# Fitting a nanobody to a fatty acid kinase subunit A-like domain

A phenylalanine sits on a helix of this target, beside a strand that alternates arginines with hydrophobic residues. A binder here meets oily and charged surfaces side by side. The target is a fatty acid kinase subunit A-like middle domain-containing protein from an unclassified Candidatus Omnitrophota bacterium, and the sequence may represent just one domain of it.

Target sequence: MITKYALEFILHSKDSSPEIIKNSLAEFGNGLVVSLDSTQKENCNYRVSMITEDPTLVFDLCSQLGRIRSVKVQEAVV

Starting nanobody, 125 residues: QVQLVESGGGSVQAGGSLRLSCAASGTIDDILIMGWFRQAPGKEREGVAALFTLFGATYYADSVKGRFTVSLDNAKNTVYLQMNSLKPEDTALYYCAAAESLPNFKLRAEDYDYWGQGTQVTVSA

Predicted complex (target, then binder):
């Protein structure tokens, strides 16, 4: 039995981009979406959502890119 | 506003054990990491152990790996630090801290938002 988690969070990173974030997470989950936070312009906040089997690994990787906040996690039904 | 209250400090001989507690209250739903820090007289405050509250991942300073264990009781919103095989070098004022963001380095004091008053641990030779 494999538990999957739906994650959504804000990543604040000055030295990143949606492409860098996507490349860092691509092999650790599915349904990966990365966009600039809706508030705008050069605040360097990225909204990230994905499905993963290992949320701790995802958060550890993303914390190397910046600070994580506003985390939402739901256990996904298979 | 988050309030952190430490307890469990005291004096013990080298080789002994102590268990510290940190009870969290207030607006704690957004806390992502809780940690223990310590400061010996004349030294900089250093990170000891930290715990990611959502999934229980733990992080330890090299100097305490294998001897200290951090854990969380979600029902009581309390983080514990079990300190075994204590050494005189562990003597310090121990602080509980918490943050609403998960930083890259889990044991940097500057990244923590809330702090307790500290509890003294003294280890005699």
């Amino acid at each position: 039995m494999i538990t999957k988690y739906a994650l959504e969070f804000i990543l604040h990173s000055k030295d990143s981009s949606p492409e860098i974030i996507k490349n860092s997470l691509a092999e650790f989950g599915n349904g990966l979406v990365v966009s600039l936070d809706s508030t705008q312009k050069e605040n360097c906040n990225y909204r990230v959502s994905m499905i993963t089997e290992d949320p701790t690994l995802v958060f550890d990787l993303c914390s190397q890119l910046g600070r994580i906040r506003s985390v939402k996690v739901q256990e996904a039904v298979v | 506003q988050v309030q952190l209250v430490e307890s469990g400090g005291g004096s013990v001989q080298a080789g002994g054990s102590l268990r510290l507690s940190c009870a969290a209250s207030g607006t704690i739903d957004d806390i992502l990491i809780m940690g223990w820090f310590r400061q010996a007289p004349g030294k900089e405050r250093e990170g000891v152990a930290a715990l990611f509250t959502l999934f229980g991942a733990t992080y330890y300073a090299d100097s305490v790996k294998g001897r200290f264990t951090v854990s969380l009781d979600n029902a009581k919103n309390t983080v514990y630090l079990q300190m075994n095989s204590l050494k005189p070098e562990d003597t310090a004022l121990y602080y509980c801290a918490a943050a609403e963001s998960l930083p890259n380095f889990k044991l940097r004091a500057e990244d923590y938002d809330y702090w307790g008053q500290g509890t003294q641990v003294t280890v005699s030779a």

Residues are numbered sequentially along each chain, not by an antibody scheme. All structures and binding changes here come from computer prediction, with nothing measured at the bench.

The nanobody starts with L32 in CDR1, and F52, L54 and F55 in CDR2, against a largely hydrophobic patch around the target's F59 and V71. CDR3 reaches the target's S63, Q64, R67 and I68. Each step alters the parent sequence, meaning the best design so far, and is compared with it. Substitutions are always in the nanobody.

## 1. What does a negative charge do at position 54?

L54->D, in CDR2, is predicted to bind more weakly. The leucine rests against the target's V71, whereas the model cannot place the aspartate variant with confidence. A likely reason is that a carboxylate gives up water next to a valine and gets no polar partner in return.

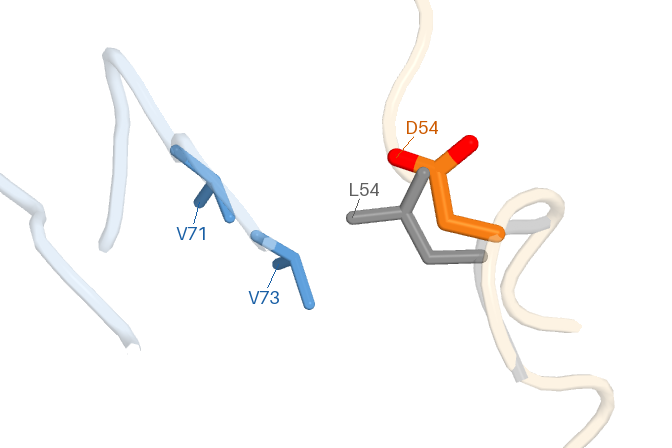
L54->D near the target's V71 and V73, with the variant laid onto the earlier design's pose, the old side chain in gray, the new one in orange and target residues in blue. Each close-up shows one of several predicted models, with close polar atoms joined by dashes; some don't hold up in repeat predictions, and the text doesn't count them.

## 2. How do three substitutions across CDR2 and CDR3 fare?

With F52->V, E100->I and D111->G together, the nanobody is predicted to bind more weakly, and its position becomes uncertain. In the parent sequence, F52 touches the target's F59, D111 forms a salt bridge with the target's R67, and E100 hardly makes contact. Valine has less reach and glycine cannot form a salt bridge, but their effects cannot be separated here.

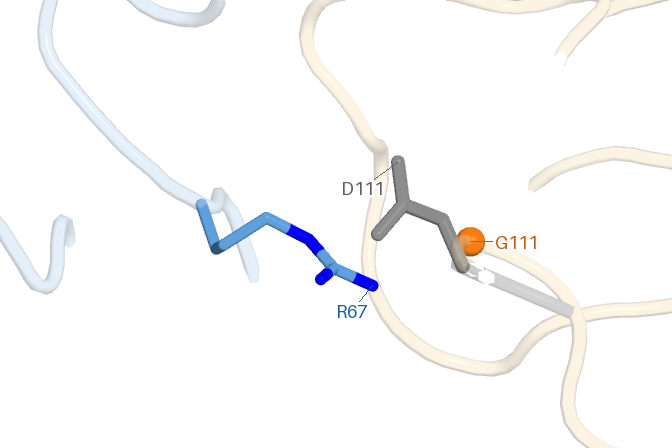
D111->G beside the target's R67.

## 3. What about a large ring at position 100?

E100->W, in CDR3, leaves predicted binding about the same. Like the glutamate, the tryptophan only grazes the target's I68 and R69, which suggests a position too peripheral to matter much. The neighboring S101 gains a backbone hydrogen bond to the target's R67 without evident benefit, and the substitution is not kept.

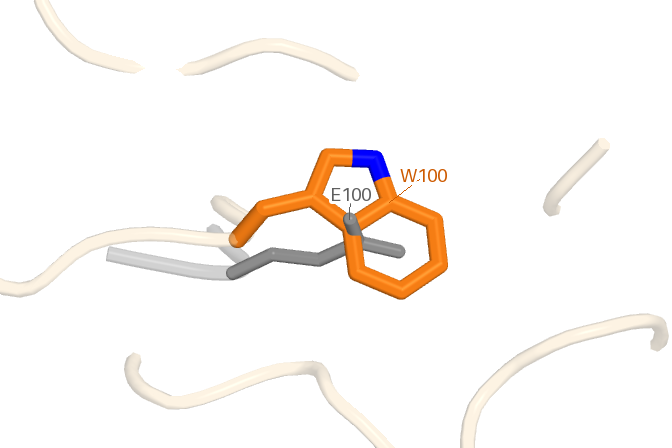
E100->W, with no target residue near enough to draw.

## 4. Does the branching of residue 54 matter?

L54->I makes no real difference to predicted binding. Isoleucine lies against the target's V71 just as leucine does. Taken with the aspartate result, this suggests that hydrophobic character counts for more here than exact shape. The parent sequence keeps its leucine.

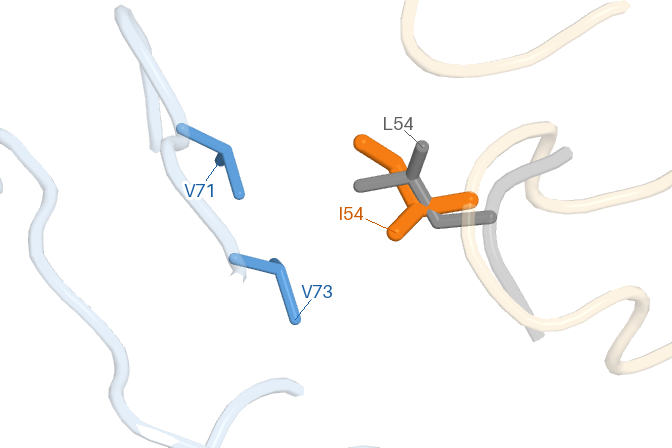
L54->I near the target's V71 and V73.

## 5. What happens when the amide at 104 becomes an acid?

The N104->D variant is predicted to bind more weakly. This CDR3 asparagine sits against S63 and Q64 on the target's helix, and with aspartate no reliable pose emerges. The two side chains are similar in size, so the cause is probably the negative charge or the loss of a hydrogen bond donor.

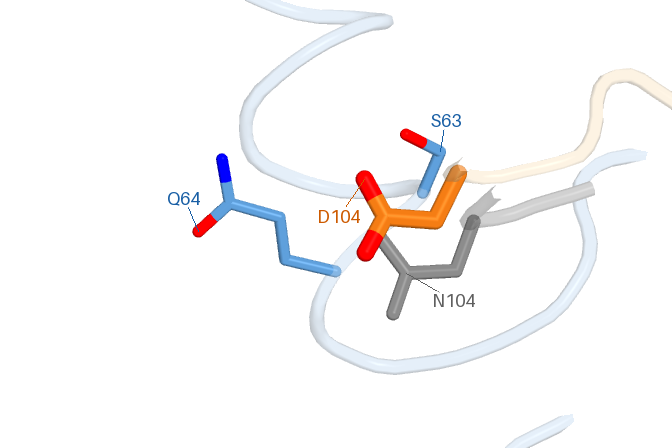
N104->D beside the target's S63 and Q64.

## 6. How does valine compare with leucine at 102?

With L102->V, in CDR3, the design is predicted to bind more weakly. The leucine leans on the target's I68, and the two residues also share a backbone hydrogen bond. The valine variant cannot be confidently docked. Its backbone offers the same bonding groups, so the shorter side chain plausibly leaves hydrophobic space unfilled.

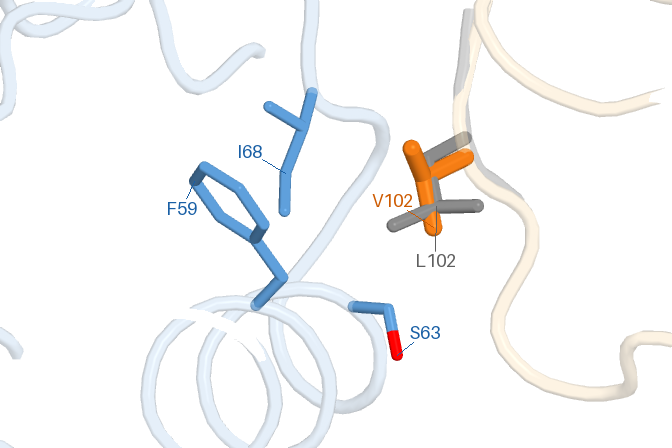
L102->V among the target's F59, S63 and I68.

## 7. What does aspartate do in place of the ring at 55?

F55->D gives a nanobody predicted to bind more weakly. This CDR2 phenylalanine nestles among the target's Y5, P55, F59 and V73, and after the substitution the model finds no convincing arrangement. A small charged group is presumably a poor match for these largely nonpolar surroundings.

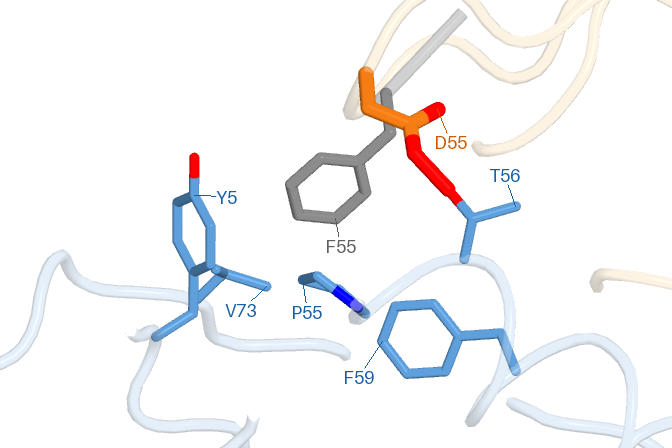
F55->D among the target's Y5, P55, T56, F59 and V73.

## 8. What does a positive charge do at position 104?

N104->R is predicted to bind more tightly, and it joins the parent sequence. Arginine touches the same target residues as asparagine, S63 and Q64, so the contacts alone do not explain the gain. Given the aspartate result, this spot may prefer a positive charge or hydrogen bond donors.

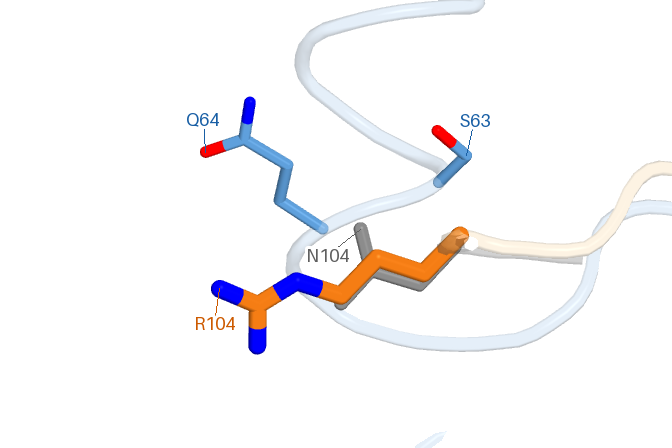
N104->R beside the target's S63 and Q64.

## 9. What if the proline at 103 becomes aromatic?

With P103->F, the nanobody is predicted to bind much more tightly, and this substitution is carried forward. The CDR3 proline only brushes the target's S63 and R67, while phenylalanine settles against R67. Aromatic rings can pair with arginine through stacking and cation–π attraction, which may be the benefit here.

Nearby, the nanobody's R104 gains a hydrogen bond to the target's Q64. Its D111 stops lying closely against R67 but keeps the salt bridge.

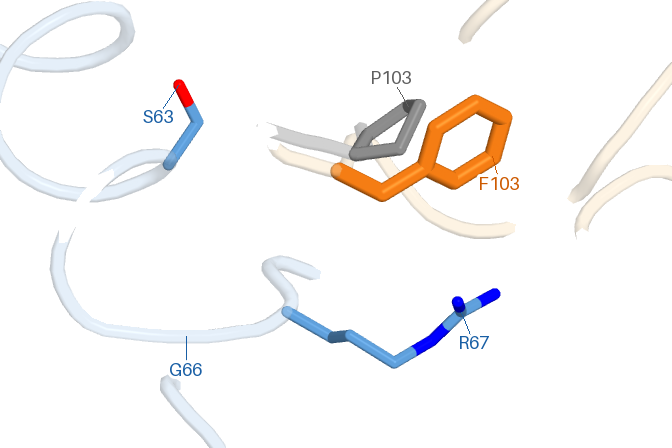
P103->F near the target's S63, G66 and R67.

## 10. How do substitutions at 52, 102 and 111 combine?

F52->L, L102->I and D111->E together are predicted to bind more tightly, and all three enter the parent sequence. L52 maintains contact with the target's F59, and E111 retains the salt bridge and backbone hydrogen bond with the target's R67. I102 keeps its contacts with the target's I68 and now reaches F59 too.

Elsewhere, the nanobody's L54 also meets F59, its L32 meets the target's R69, and its Y59 recovers a hydrogen bond to the target's D60 seen in the starting design. A closer fit around F59 is a plausible explanation, but no single substitution can take the credit.

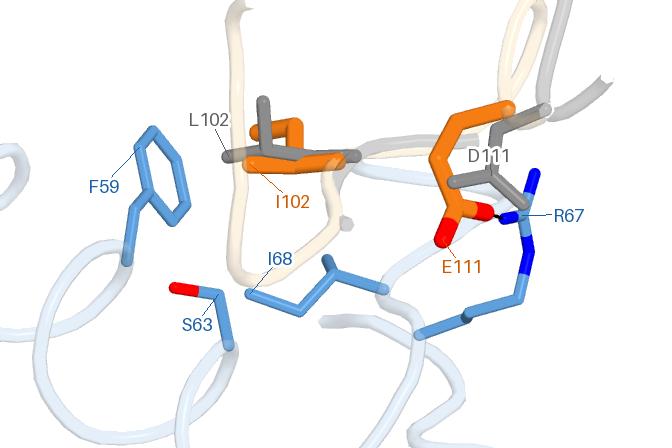
L102->I and D111->E with the target's F59, S63, R67 and I68.

## 11. What does proline do at position 109?

Predicted binding is essentially unchanged by A109->P. Neither residue makes lasting contact with the target. Proline restricts the backbone, but any stiffening of this part of CDR3 brings no apparent advantage, so alanine stays.

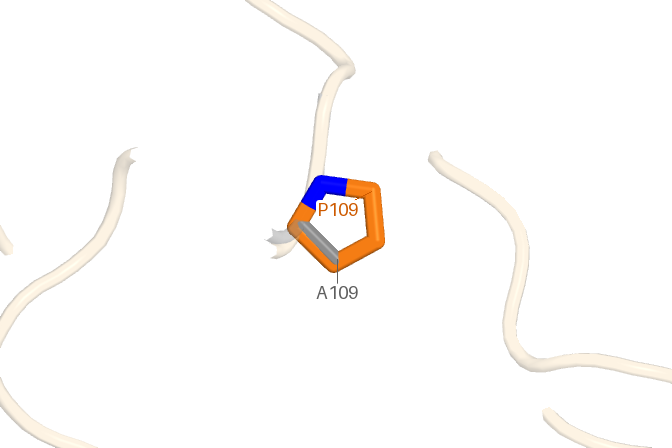
A109->P, with no target residue near enough to draw.

## 12. How does a small polar residue fare at 32?

The L32->T variant is predicted to bind more weakly. In CDR1, leucine touches the target's R69 and V71, while threonine holds no consistent contact. It is probably too short and too polar to cover this stretch of the target.

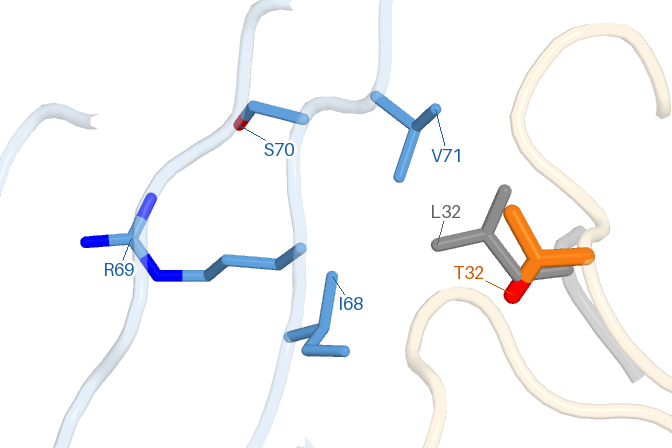
L32->T near the target's I68, R69, S70 and V71.

## 13. And an aromatic residue at 32?

L32->F is predicted to bind about as well as the parent sequence. The ring keeps the contact with the target's V71 and exchanges R69 for S70. Position 32 seems to need a hydrophobic group long enough to reach V71, with some freedom in shape. Leucine remains.

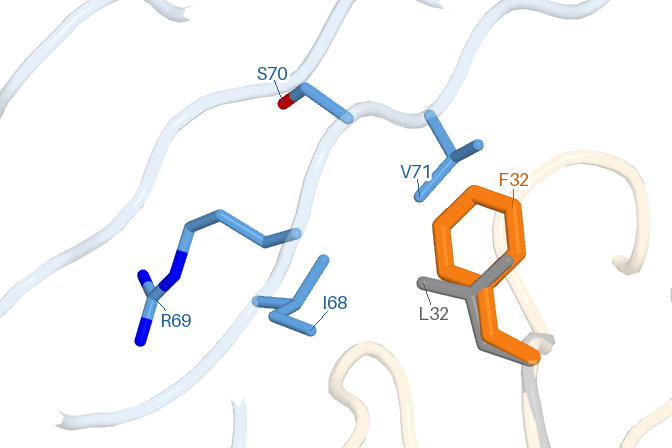
L32->F near the target's I68, R69, S70 and V71.

## 14. What does a hydroxyl do at position 102?

After I102->T, the design is predicted to bind much more weakly. Threonine preserves the backbone hydrogen bond and side-chain contact with the target's I68 but no longer reaches the target's F59. The nanobody's L32 also loses touch with the target's R69. As with valine, a shorter side chain seems to underfill the space, and the hydroxyl may add a cost of its own.

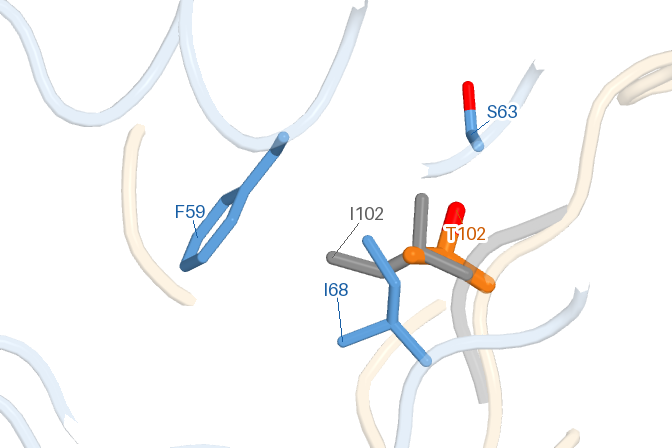
I102->T among the target's F59, S63 and I68.

## 15. What comes of reshaping positions 52, 55 and 102 at once?

The combination of L52->I, F55->V and I102->Y is predicted to bind much more weakly, with no dependable pose. All three parent residues touch the target's F59. Valine removes a ring, tyrosine adds bulk and a hydroxyl, and isoleucine shifts a branch. Any of these could disturb the cluster, and this step cannot say which does.

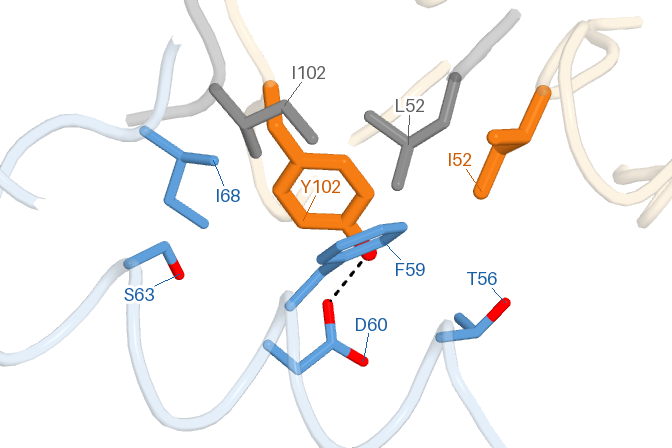
I102->Y and L52->I with the target's T56, F59, D60, S63 and I68.

## 16. How does phenylalanine fare at position 102?

I102->F yields a design predicted to bind much more weakly. The ring still touches the target's F59 and I68, keeps the backbone hydrogen bond and even reaches the target's S63, although the nanobody's L32 loses the target's R69. These contacts do not readily explain so large a drop. The ring may be too bulky to sit comfortably, which would make this position sensitive to size in both directions.

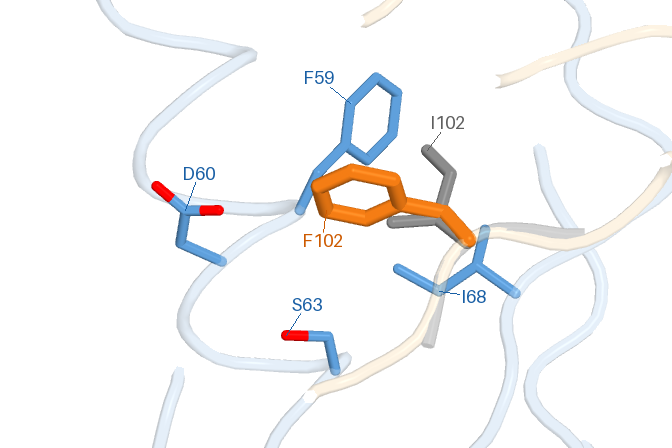
I102->F among the target's F59, D60, S63 and I68.

## 17. How does an aliphatic side chain compare at 103?

With F103->L, the nanobody is predicted to bind much more weakly. Phenylalanine lies against the target's R67, but leucine only skims S63, G66 and R67. The nanobody's K106 loses a salt bridge with the target's D60, while its R104 gains a hydrogen bond to the backbone of the target's Q64. Hydrophobicity alone appears not to replace a flat ring beside the arginine.

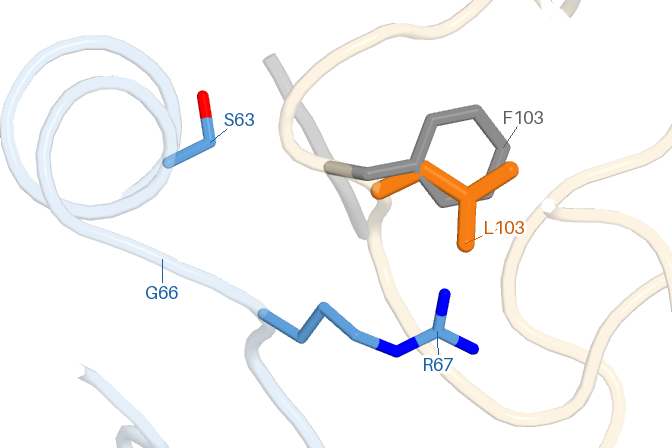
F103->L near the target's S63, G66 and R67.

## 18. What does serine do at position 103?

F103->S is predicted to bind more weakly. Serine makes only glancing contact with the target's S63, G66 and R67. The nanobody's I102 loses its side-chain contacts with the target's F59 and I68, and the salt bridge from its K106 to the target's D60 disappears. The ring may therefore help seat the surrounding loop, though the contacts do not explain why serine costs less than leucine.

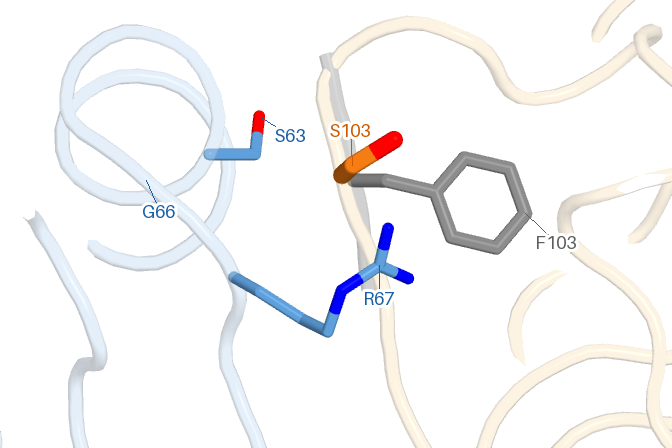
F103->S near the target's S63, G66 and R67.

## What does this target want from a binder?

The best design is the one from step 10, carrying F52->L, L102->I, P103->F, N104->R and D111->E. It is predicted to bind much more tightly than the starting nanobody, with a confidently modelled interface.

Final sequence: QVQLVESGGGSVQAGGSLRLSCAASGTIDDILIMGWFRQAPGKEREGVAALLTLFGATYYADSVKGRFTVSLDNAKNTVYLQMNSLKPEDTALYYCAAAESIFRFKLRAEEYDYWGQGTQVTVSA

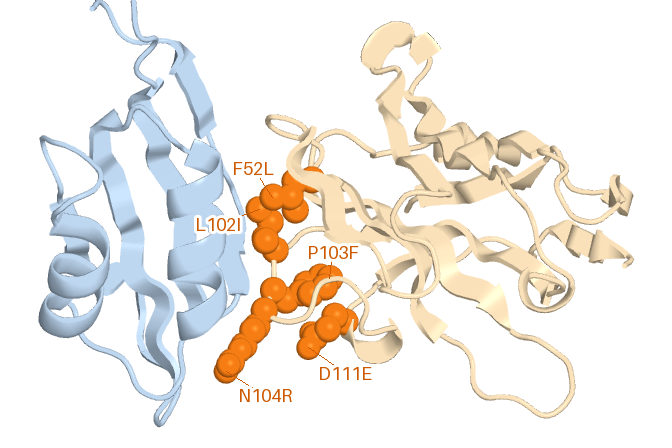
The whole final complex, with the target in pale blue, the nanobody in pale orange and the side chains that differ from the start as orange spheres.

The predictions favor hydrophobic cover over the target's F59 and V71, supplied by the nanobody's L32, L52, L54, F55 and I102. Position 32 accepts leucine or phenylalanine, and position 54 accepts leucine or isoleucine. Position 102 is choosier, favoring a medium aliphatic side chain, with its backbone bonded to the target's I68.

Around the target's R67, the predictions favor an aromatic ring at nanobody position 103. The best design also keeps a hydrogen bond from S101 and a salt bridge from an acid at 111, though neither position is tested alone. Along the target's helix, arginine is preferred at nanobody position 104, beside Q64, while the untested Y59 and K106 provide polar partners for the target's D60.

The predictions argue against aspartate at nanobody positions 54, 55 and 104, threonine at 32, a smaller or aromatic residue at 102, and giving up the ring at 103. The substitutions tried at 100 and 109, on the fringe of the site or beyond it, offer little either way.